Target, a bacterial sulfurtransferase: MITKKINQNKEKYMAGINDLIKAGAKVVDVRSPDEYGDEHFKGAINIPVDQVQNRLGDFGDKSAPIIVYCASGARSAFAARILKTAGYANVTNAGGLYDMPGF

Starting minibinder, 69 residues: SRVERIAADLAWFQRIFERNRDNAEIIRILAEEFERHRESIRDVVEDEAARRALGRLAQAIEERAARLQ

Predicted complex (target, then binder):
Amino acid sequence: MITKKINQNKEKYMAGINDLIKAGAKVVDVRSPDEYGDEHFKGAINIPVDQVQNRLGDFGDKSAPIIVYCASGARSAFAARILKTAGYANVTNAGGLYDMPGF
Amino acid sequence: SRVERIAADLAWFQRIFERNRDNAEIIRILAEEFERHRESIRDVVEDEAARRALGRLAQAIEERAARLQ
């Protein structure tokens, strides 16, 4: 029962992410360049988590949808908090690479 | 593996901490997010050295946050 409810909520959240991607959201991989080079979500750009604060302008329009992911979701949760604090209004943490739609 | 991901995440939290030591807002966010991370992996960290390393970083971040207030 509880596991089924958690899975239903995750499915709704991931469906929302897929809709954002289809609508043109900027997808940002906040892992290391080596991790990104080995494998990444198609179309994602790489802005390593430790560079996010110094590269805020690379995320584009502050009102446009941005999706961040990393390996486990931990780095991308931090990145999302930094972006939101800097005024990026539409930031979504997708969790890990293997949580991305269709991956 | 999950264990390899935990080790990689620890190294990244350490780098963020070192890079942002003088930024009170960033250190506050880091303290909150690292604590959330530690809670999320509490049940899967079996290695005592890993537990101690996570605890040491958590303490360092909290002490730095307190000093910057």

The site is mostly helical. Target Val49, Phe78 and Ile82 form a hydrophobic patch, bordered by Asp50 and Gln53, by Arg75 and Arg81, and by Thr85, with Ala74 and a loop carrying Ala71 and Ser72 nearby. The binder meets this surface with the first two of its three helices. From helix 1, Trp12 lies against target Ser32, Val49, Asp50 and Arg75, Phe13 against Ala74, and Ile16 against Val49 and Phe78. From helix 2, Ile26, Ile29 and Leu30 gather around target Phe78, while Glu32 and Glu33 pair with target Arg81.

Every structure and effect described here is predicted, and none rests on a binding measurement. All substitutions are in the binder, and each design is compared with its parent, the best sequence up to that point.

Trp12Asp + Glu25Leu + Ile29Gln is predicted to be severely damaging. The binder can no longer be placed reliably on the target, so there are no new contacts to inspect. In the parent, Trp12 covers a broad area and Ile29 rests on target Phe78, Arg81, Ile82 and Thr85. Making both polar plausibly removes nonpolar packing from each binding helix, though their effects cannot be separated from that of replacing Glu25, next to target Thr85.

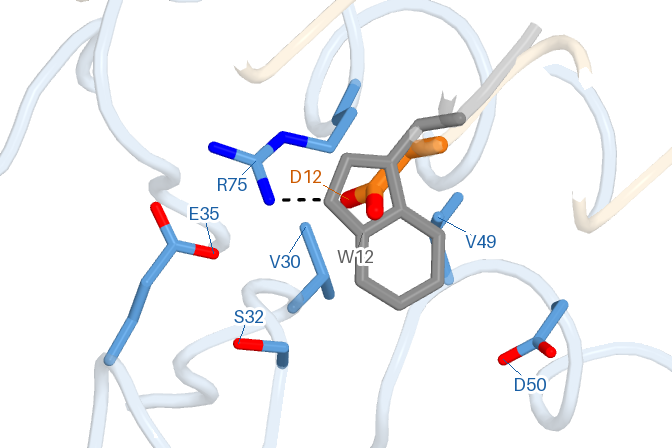
Trp12Asp, with the old side chain gray, the new one orange, and target residues including Ser32, Val49, Asp50 and Arg75 blue. These views use one predicted model apiece and draw its polar contacts as dashes; the text counts only contacts that most of the models share.

Asn20Tyr, late in helix 1, is predicted to be advantageous. The asparagine has no lasting contact with the target, whereas the tyrosine hydrogen-bonds to the backbone of target Asp50 and lies against Gln53. A long aromatic side chain with a polar tip seems well suited to reaching this polar border. This design becomes the parent.

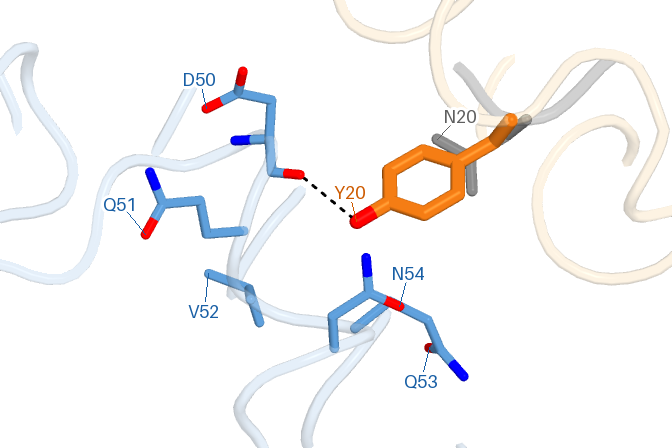
Asn20Tyr beside target Asp50, Gln53 and Asn54.

For Trp12Phe + Ile16Met + Arg19Pro, all in helix 1, the predicted effect is strongly damaging. In this parent Trp12 contacts only target Arg75, and Phe12 adds Val49 and Phe78. Met16 keeps target Phe78 but exchanges Val49 for Asp50, and Pro19 gives up the arginine's glancing contact with target Asp50 and Asn54. On helix 2, Ile29 and Glu33 lose their packing against target Thr85 and Arg81, respectively. Proline lacks the backbone NH that a helix uses for hydrogen bonding, which makes it a suspect, but this design does not isolate it.

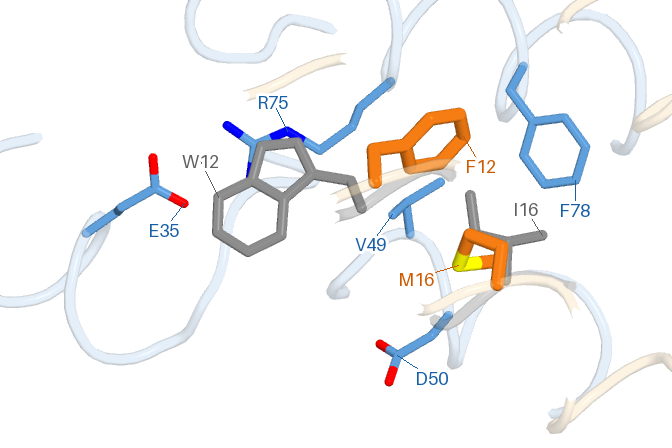
Trp12Phe and Ile16Met with target Val49, Asp50, Arg75 and Phe78.

Ile16Met on its own is predicted to be very damaging. The methionine retains target Val49 and Phe78 and also reaches Asp50, while binder Ile29 comes away from target Ile82. These small shifts hardly explain so large an effect. Possibly the longer side chain fits poorly with the bulky Trp12 one helical turn away.

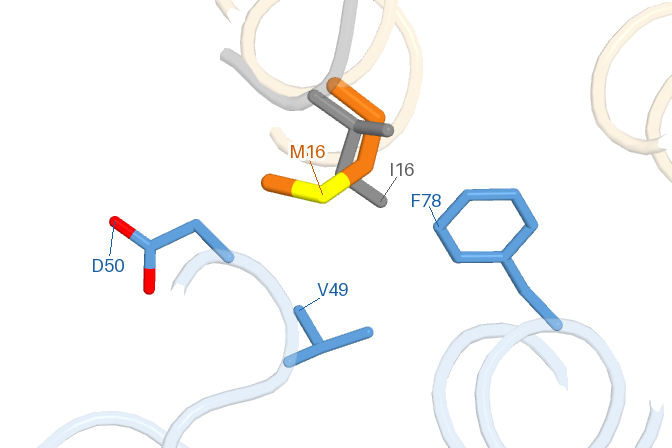
Ile16Met among target Val49, Asp50 and Phe78.

Near the start of helix 1, Arg5Trp is predicted to be damaging. The parent's Arg5 sits close to another positive charge, target Arg75, and the tryptophan replaces that encounter with packing against target Ser72. One might expect this to help, and the contacts do not account for the result.

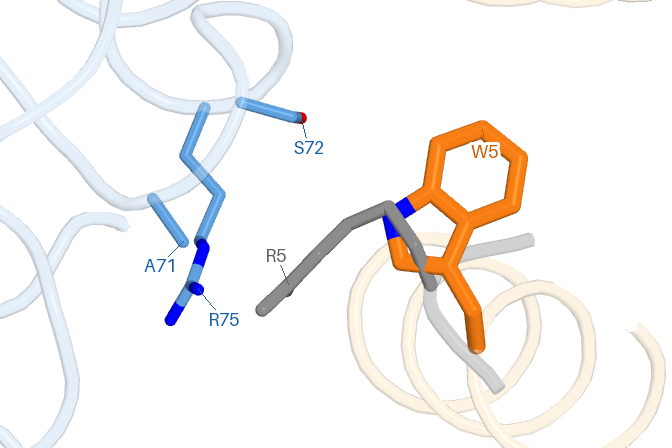
Arg5Trp near target Ala71, Ser72 and Arg75.

The design carrying Ile16Gln + Tyr20Leu + Glu32Asp is predicted to be heavily damaging to binding. Gln16 hydrogen-bonds to target Asp50 instead of covering Val49 and Phe78, and Leu20 keeps none of the tyrosine's contacts. Asp32 still pairs with target Arg81. Binder Arg5 and Asp9 pick up contacts around the target loop, but helix 2 loses packing against target Ile82 and Thr85. The likeliest costs are the lost hydrophobic contact at 16 and the lost reach at 20, in unknown shares.

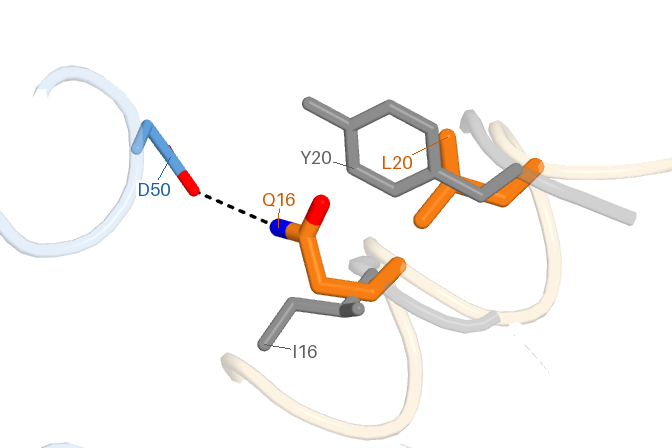
Tyr20Leu and Ile16Gln with target Asp50, the old binder laid onto the new pose.

Arg5Ile + Ile16Ala + Glu32Arg is predicted to be severely damaging, and no dependable binding arrangement emerges. Alanine is probably too small to fill the space Ile16 occupies against target Val49 and Phe78, and Arg32 puts a positive charge where a glutamate pairs with target Arg81. Either could matter, as could the substitution at 5, near target Arg75.

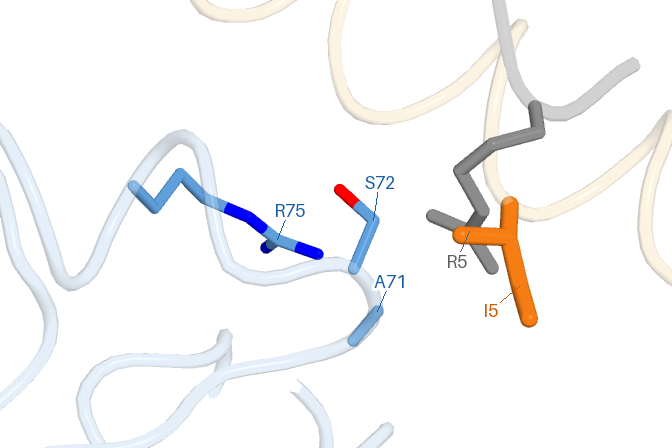
Arg5Ile near target Ala71, Ser72 and Arg75.

Arg19Gln is predicted to be tolerated, leaving the design about level with the parent. The arginine only grazes target Asp50 and Asn54, while the glutamine hydrogen-bonds to the Asp50 backbone. A hydrogen bond at the rim competes with water, which may be why it brings no clear gain. The parent keeps Arg19.

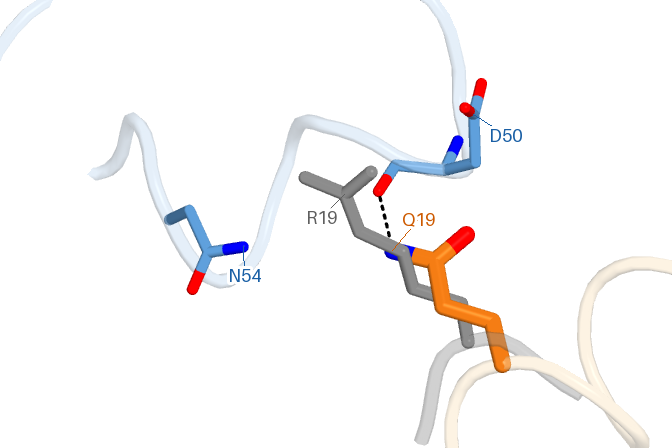
Arg19Gln beside target Asp50 and Asn54.

Early in helix 2, Glu25Val is predicted to be neutral. Packing against target Thr85 dwindles to a light touch, and binder Arg28 is no longer close to the like-charged target Arg81. The two changes may offset each other, or both may be minor. The valine is not carried forward.

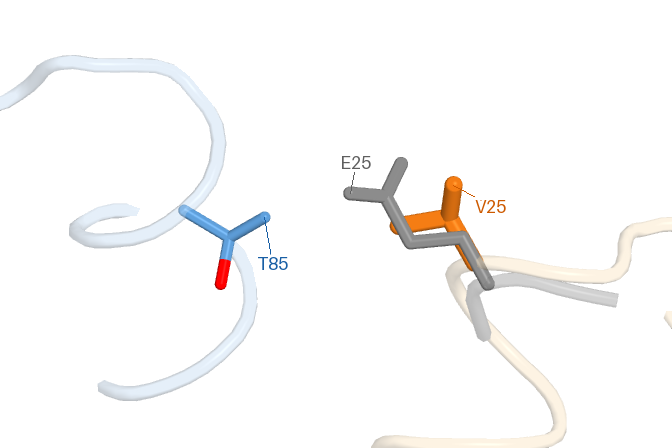
Glu25Val next to target Thr85.

Ala66Arg is predicted to make no real difference. The position lies on helix 3, and neither side chain engages the target, so the parent stays as it is.

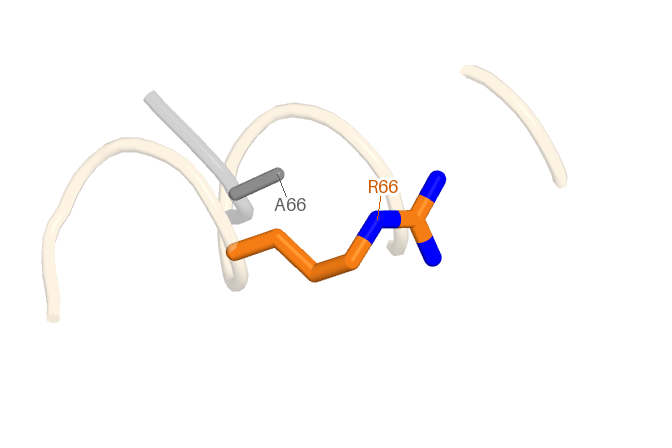
Ala66Arg, with no target residue close enough to be drawn.

Ile6Lys is predicted to be tolerated, without benefit, and is not kept. Although residue 6 belongs to a binding helix, it makes no persistent target contact as either isoleucine or lysine, which probably explains how it accepts such different chemistry.

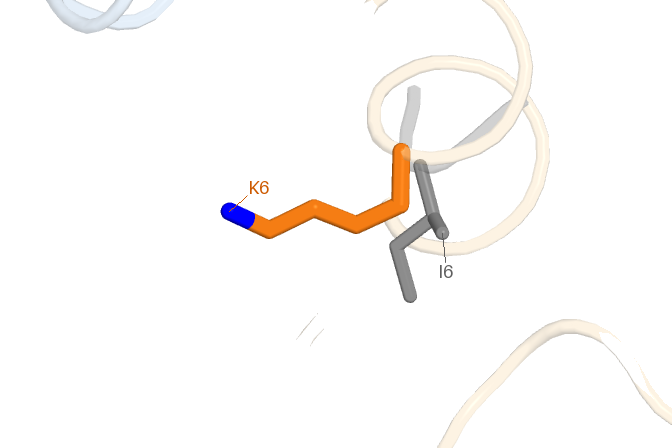
Ile6Lys, with no target residue near enough to appear.

Together, Asp9Pro + Ile16Glu + Glu33Arg are predicted to be highly damaging. The binder has no well-defined position on the target, and each substitution offers a possible reason. Pro9 removes a hydrogen bond to target Ser72 and may distort helix 1. Glu16 brings a charge to the nonpolar target Val49 and Phe78, and Arg33 turns a salt bridge with target Arg81 into a likely repulsion.

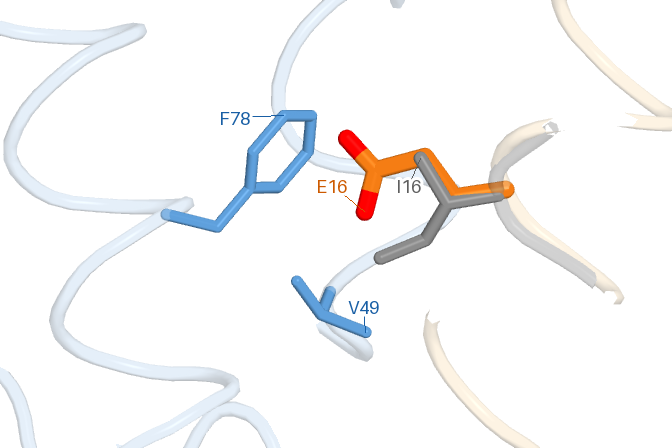
Ile16Glu with target Val49 and Phe78, the variant laid onto the earlier design's pose.

The single substitution Glu33Tyr, on helix 2, is predicted to be severely damaging. Glu33 lies against target Phe78 and Arg81 and forms a salt bridge with the arginine; with tyrosine there, the complex cannot be modelled with confidence. The position evidently matters in its own right, although the cause could be the missing charge, the bulk of the ring, or both.

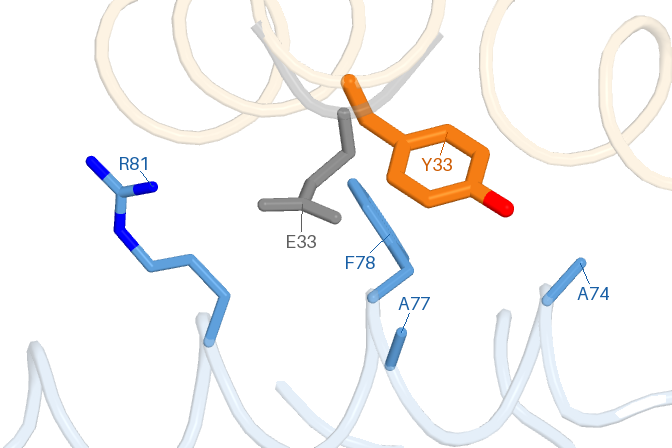
Glu33Tyr among target Ala74, Ala77, Phe78 and Arg81.

Trp12Phe + Ile16Met + Arg64Gln is predicted to be advantageous. Where Trp12 meets only target Arg75, Phe12 also meets Val49 and Phe78. Met16 moves from target Val49 to Asp50 while holding Phe78, and binder Tyr20 now reaches Phe78 too. Helix 2 gives up some packing, as Ile26 and Ile29 leave target Ile82 and Glu33 leaves target Phe78. Residue 64, on helix 3, is out of contact before and after. All three substitutions pass into the new parent.

Met16 is thus very damaging alone, yet part of a gain here. A reasonable inference is that the smaller ring at 12 makes room for it and takes over target Val49. The same pair fares very badly alongside Arg19Pro, which adds to the suspicion of that proline. Still, neither Trp12Phe nor Arg64Gln is tried alone, so the credit belongs to the combination.

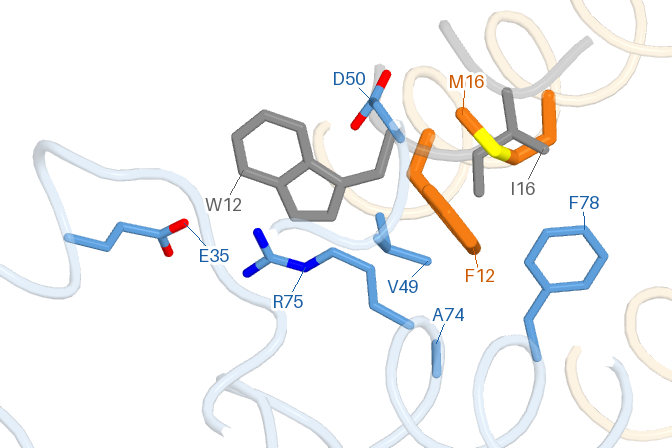
Trp12Phe and Ile16Met with target Val49, Asp50, Ala74, Arg75 and Phe78.

The predicted effect of Arg19Gln + Glu46Thr + Glu62Arg is neutral. In the current parent, binder Arg15 and Arg19 both form salt bridges with target Asp50. These disappear, along with the contact between binder Tyr20 and target Phe78, and Gln19 hydrogen-bonds to the Asp50 backbone, perhaps in compensation. Binder residues 46, in a loop, and 62, on helix 3, stay off the target. None of these substitutions is kept.

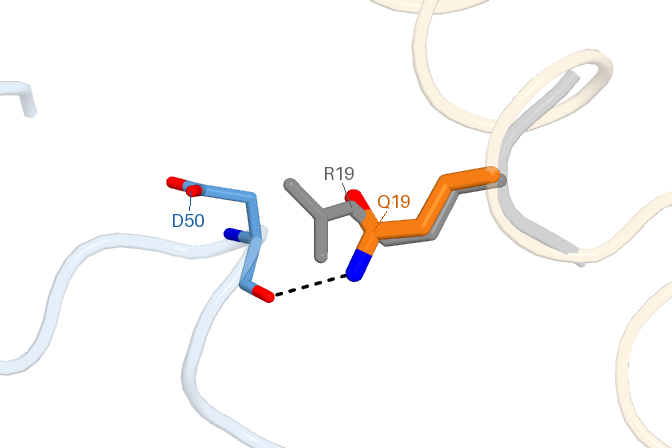
Arg19Gln beside target Asp50.

Asp9Asn + Arg15Leu + Leu30His is predicted to be damaging. Asn9 merely brushes target Ser72 and Ala74, losing the hydrogen bond to the serine, and Leu15 rests against target Asp50 without being able to pair with its charge. His30 still touches target Phe78 but is a more polar partner than leucine. Elsewhere, binder Phe13 and Glu33 gain target Phe78 and Met16 gains target Val49, while Tyr20 loses target Phe78 and Ile29 loses target Thr85. The added packing apparently cannot make up for poorer chemical matches, though no single substitution can be blamed.

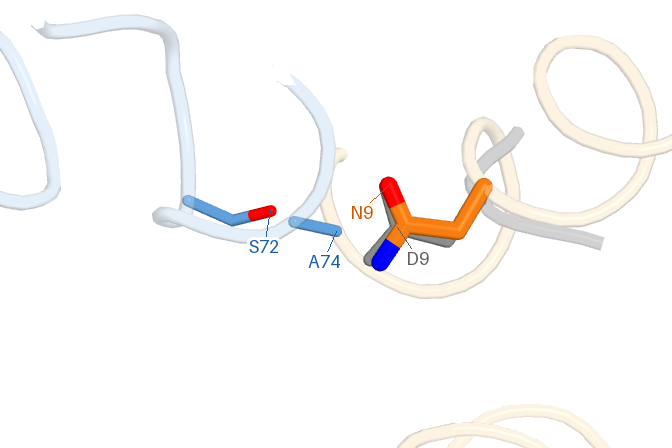
Asp9Asn near target Ser72 and Ala74.

Made alone on this parent, Arg19Gln is predicted to be tolerated, with no net change. The glutamine again bonds to the backbone of target Asp50, the salt bridges from binder residues 15 and 19 are lost, and binder Ile26 regains target Ile82. Those salt bridges therefore look dispensable, at least when a hydrogen bond takes their place. The parent is unchanged.

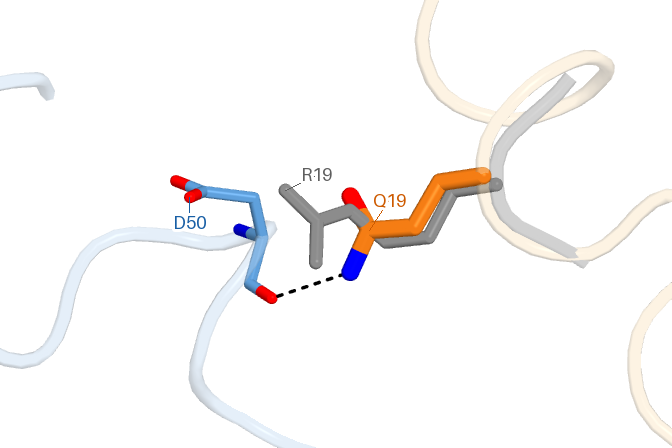
Arg19Gln with target Asp50.

Asp9Leu + Phe12Trp + Ala24Pro is predicted to be strongly damaging, leaving no trustworthy model of the complex. Leu9 cannot make the aspartate's side-chain hydrogen bonds at target Ser72, and Pro24, at a position without target contact, may alter the start of helix 2. Restoring Trp12 also recreates the pairing with Met16 that fares so poorly when Ile16Met is made alone. That fits the idea of crowding without proving it.

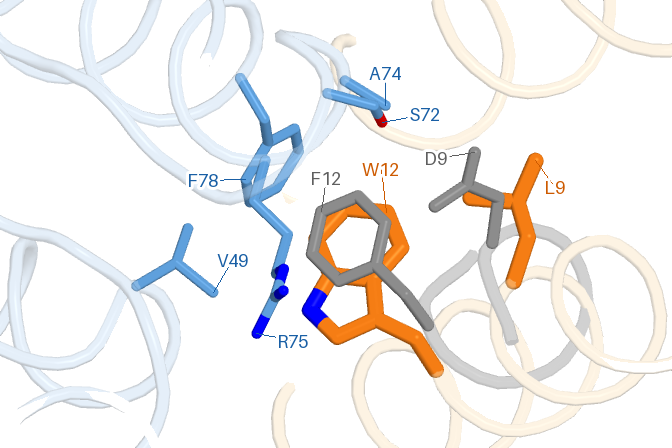
Phe12Trp and Asp9Leu with target Val49, Ser72, Ala74, Arg75 and Phe78.

The best design overall carries Trp12Phe + Ile16Met + Asn20Tyr + Arg64Gln. It is predicted to be far better than the starting binder, and its interface is modelled with confidence.

Final sequence: SRVERIAADLAFFQRMFERYRDNAEIIRILAEEFERHRESIRDVVEDEAARRALGRLAQAIEEQAARLQ

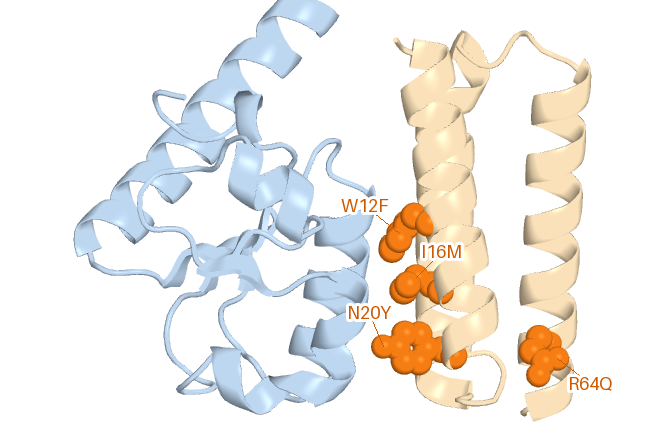
The whole final complex, with the target pale blue, the binder pale orange and the side chains that differ from the start as orange spheres.

The predictions favor a binder that surrounds target Phe78 with nonpolar side chains from two helices: Phe12, Met16 and Tyr20 from the first, and Ile26, Ile29 and Leu30 from the second. Binder positions 12 and 16 are best chosen together, since tryptophan with isoleucine and phenylalanine with methionine both appear in favored designs, whereas tryptophan with methionine does not. At 20 they favor tyrosine, which is long enough to reach target Gln53 and is the only substitution to give a gain by itself.

Around that core, the favored designs keep acidic residues at 32 and 33 facing target Arg81, with the firmest evidence for Glu33, and keep Asp9 hydrogen-bonded to target Ser72. Binder position 19 accepts arginine or glutamine beside target Asp50, and positions 6, 25, 46, 62 and 66 accept the substitutions tried without improving. The predictions argue directly against tryptophan at 5 and tyrosine at 33. Less directly, because these occur only in combinations, they argue against a small, polar or charged residue at 16, positive charge opposite target Arg81, and proline in the binding helices.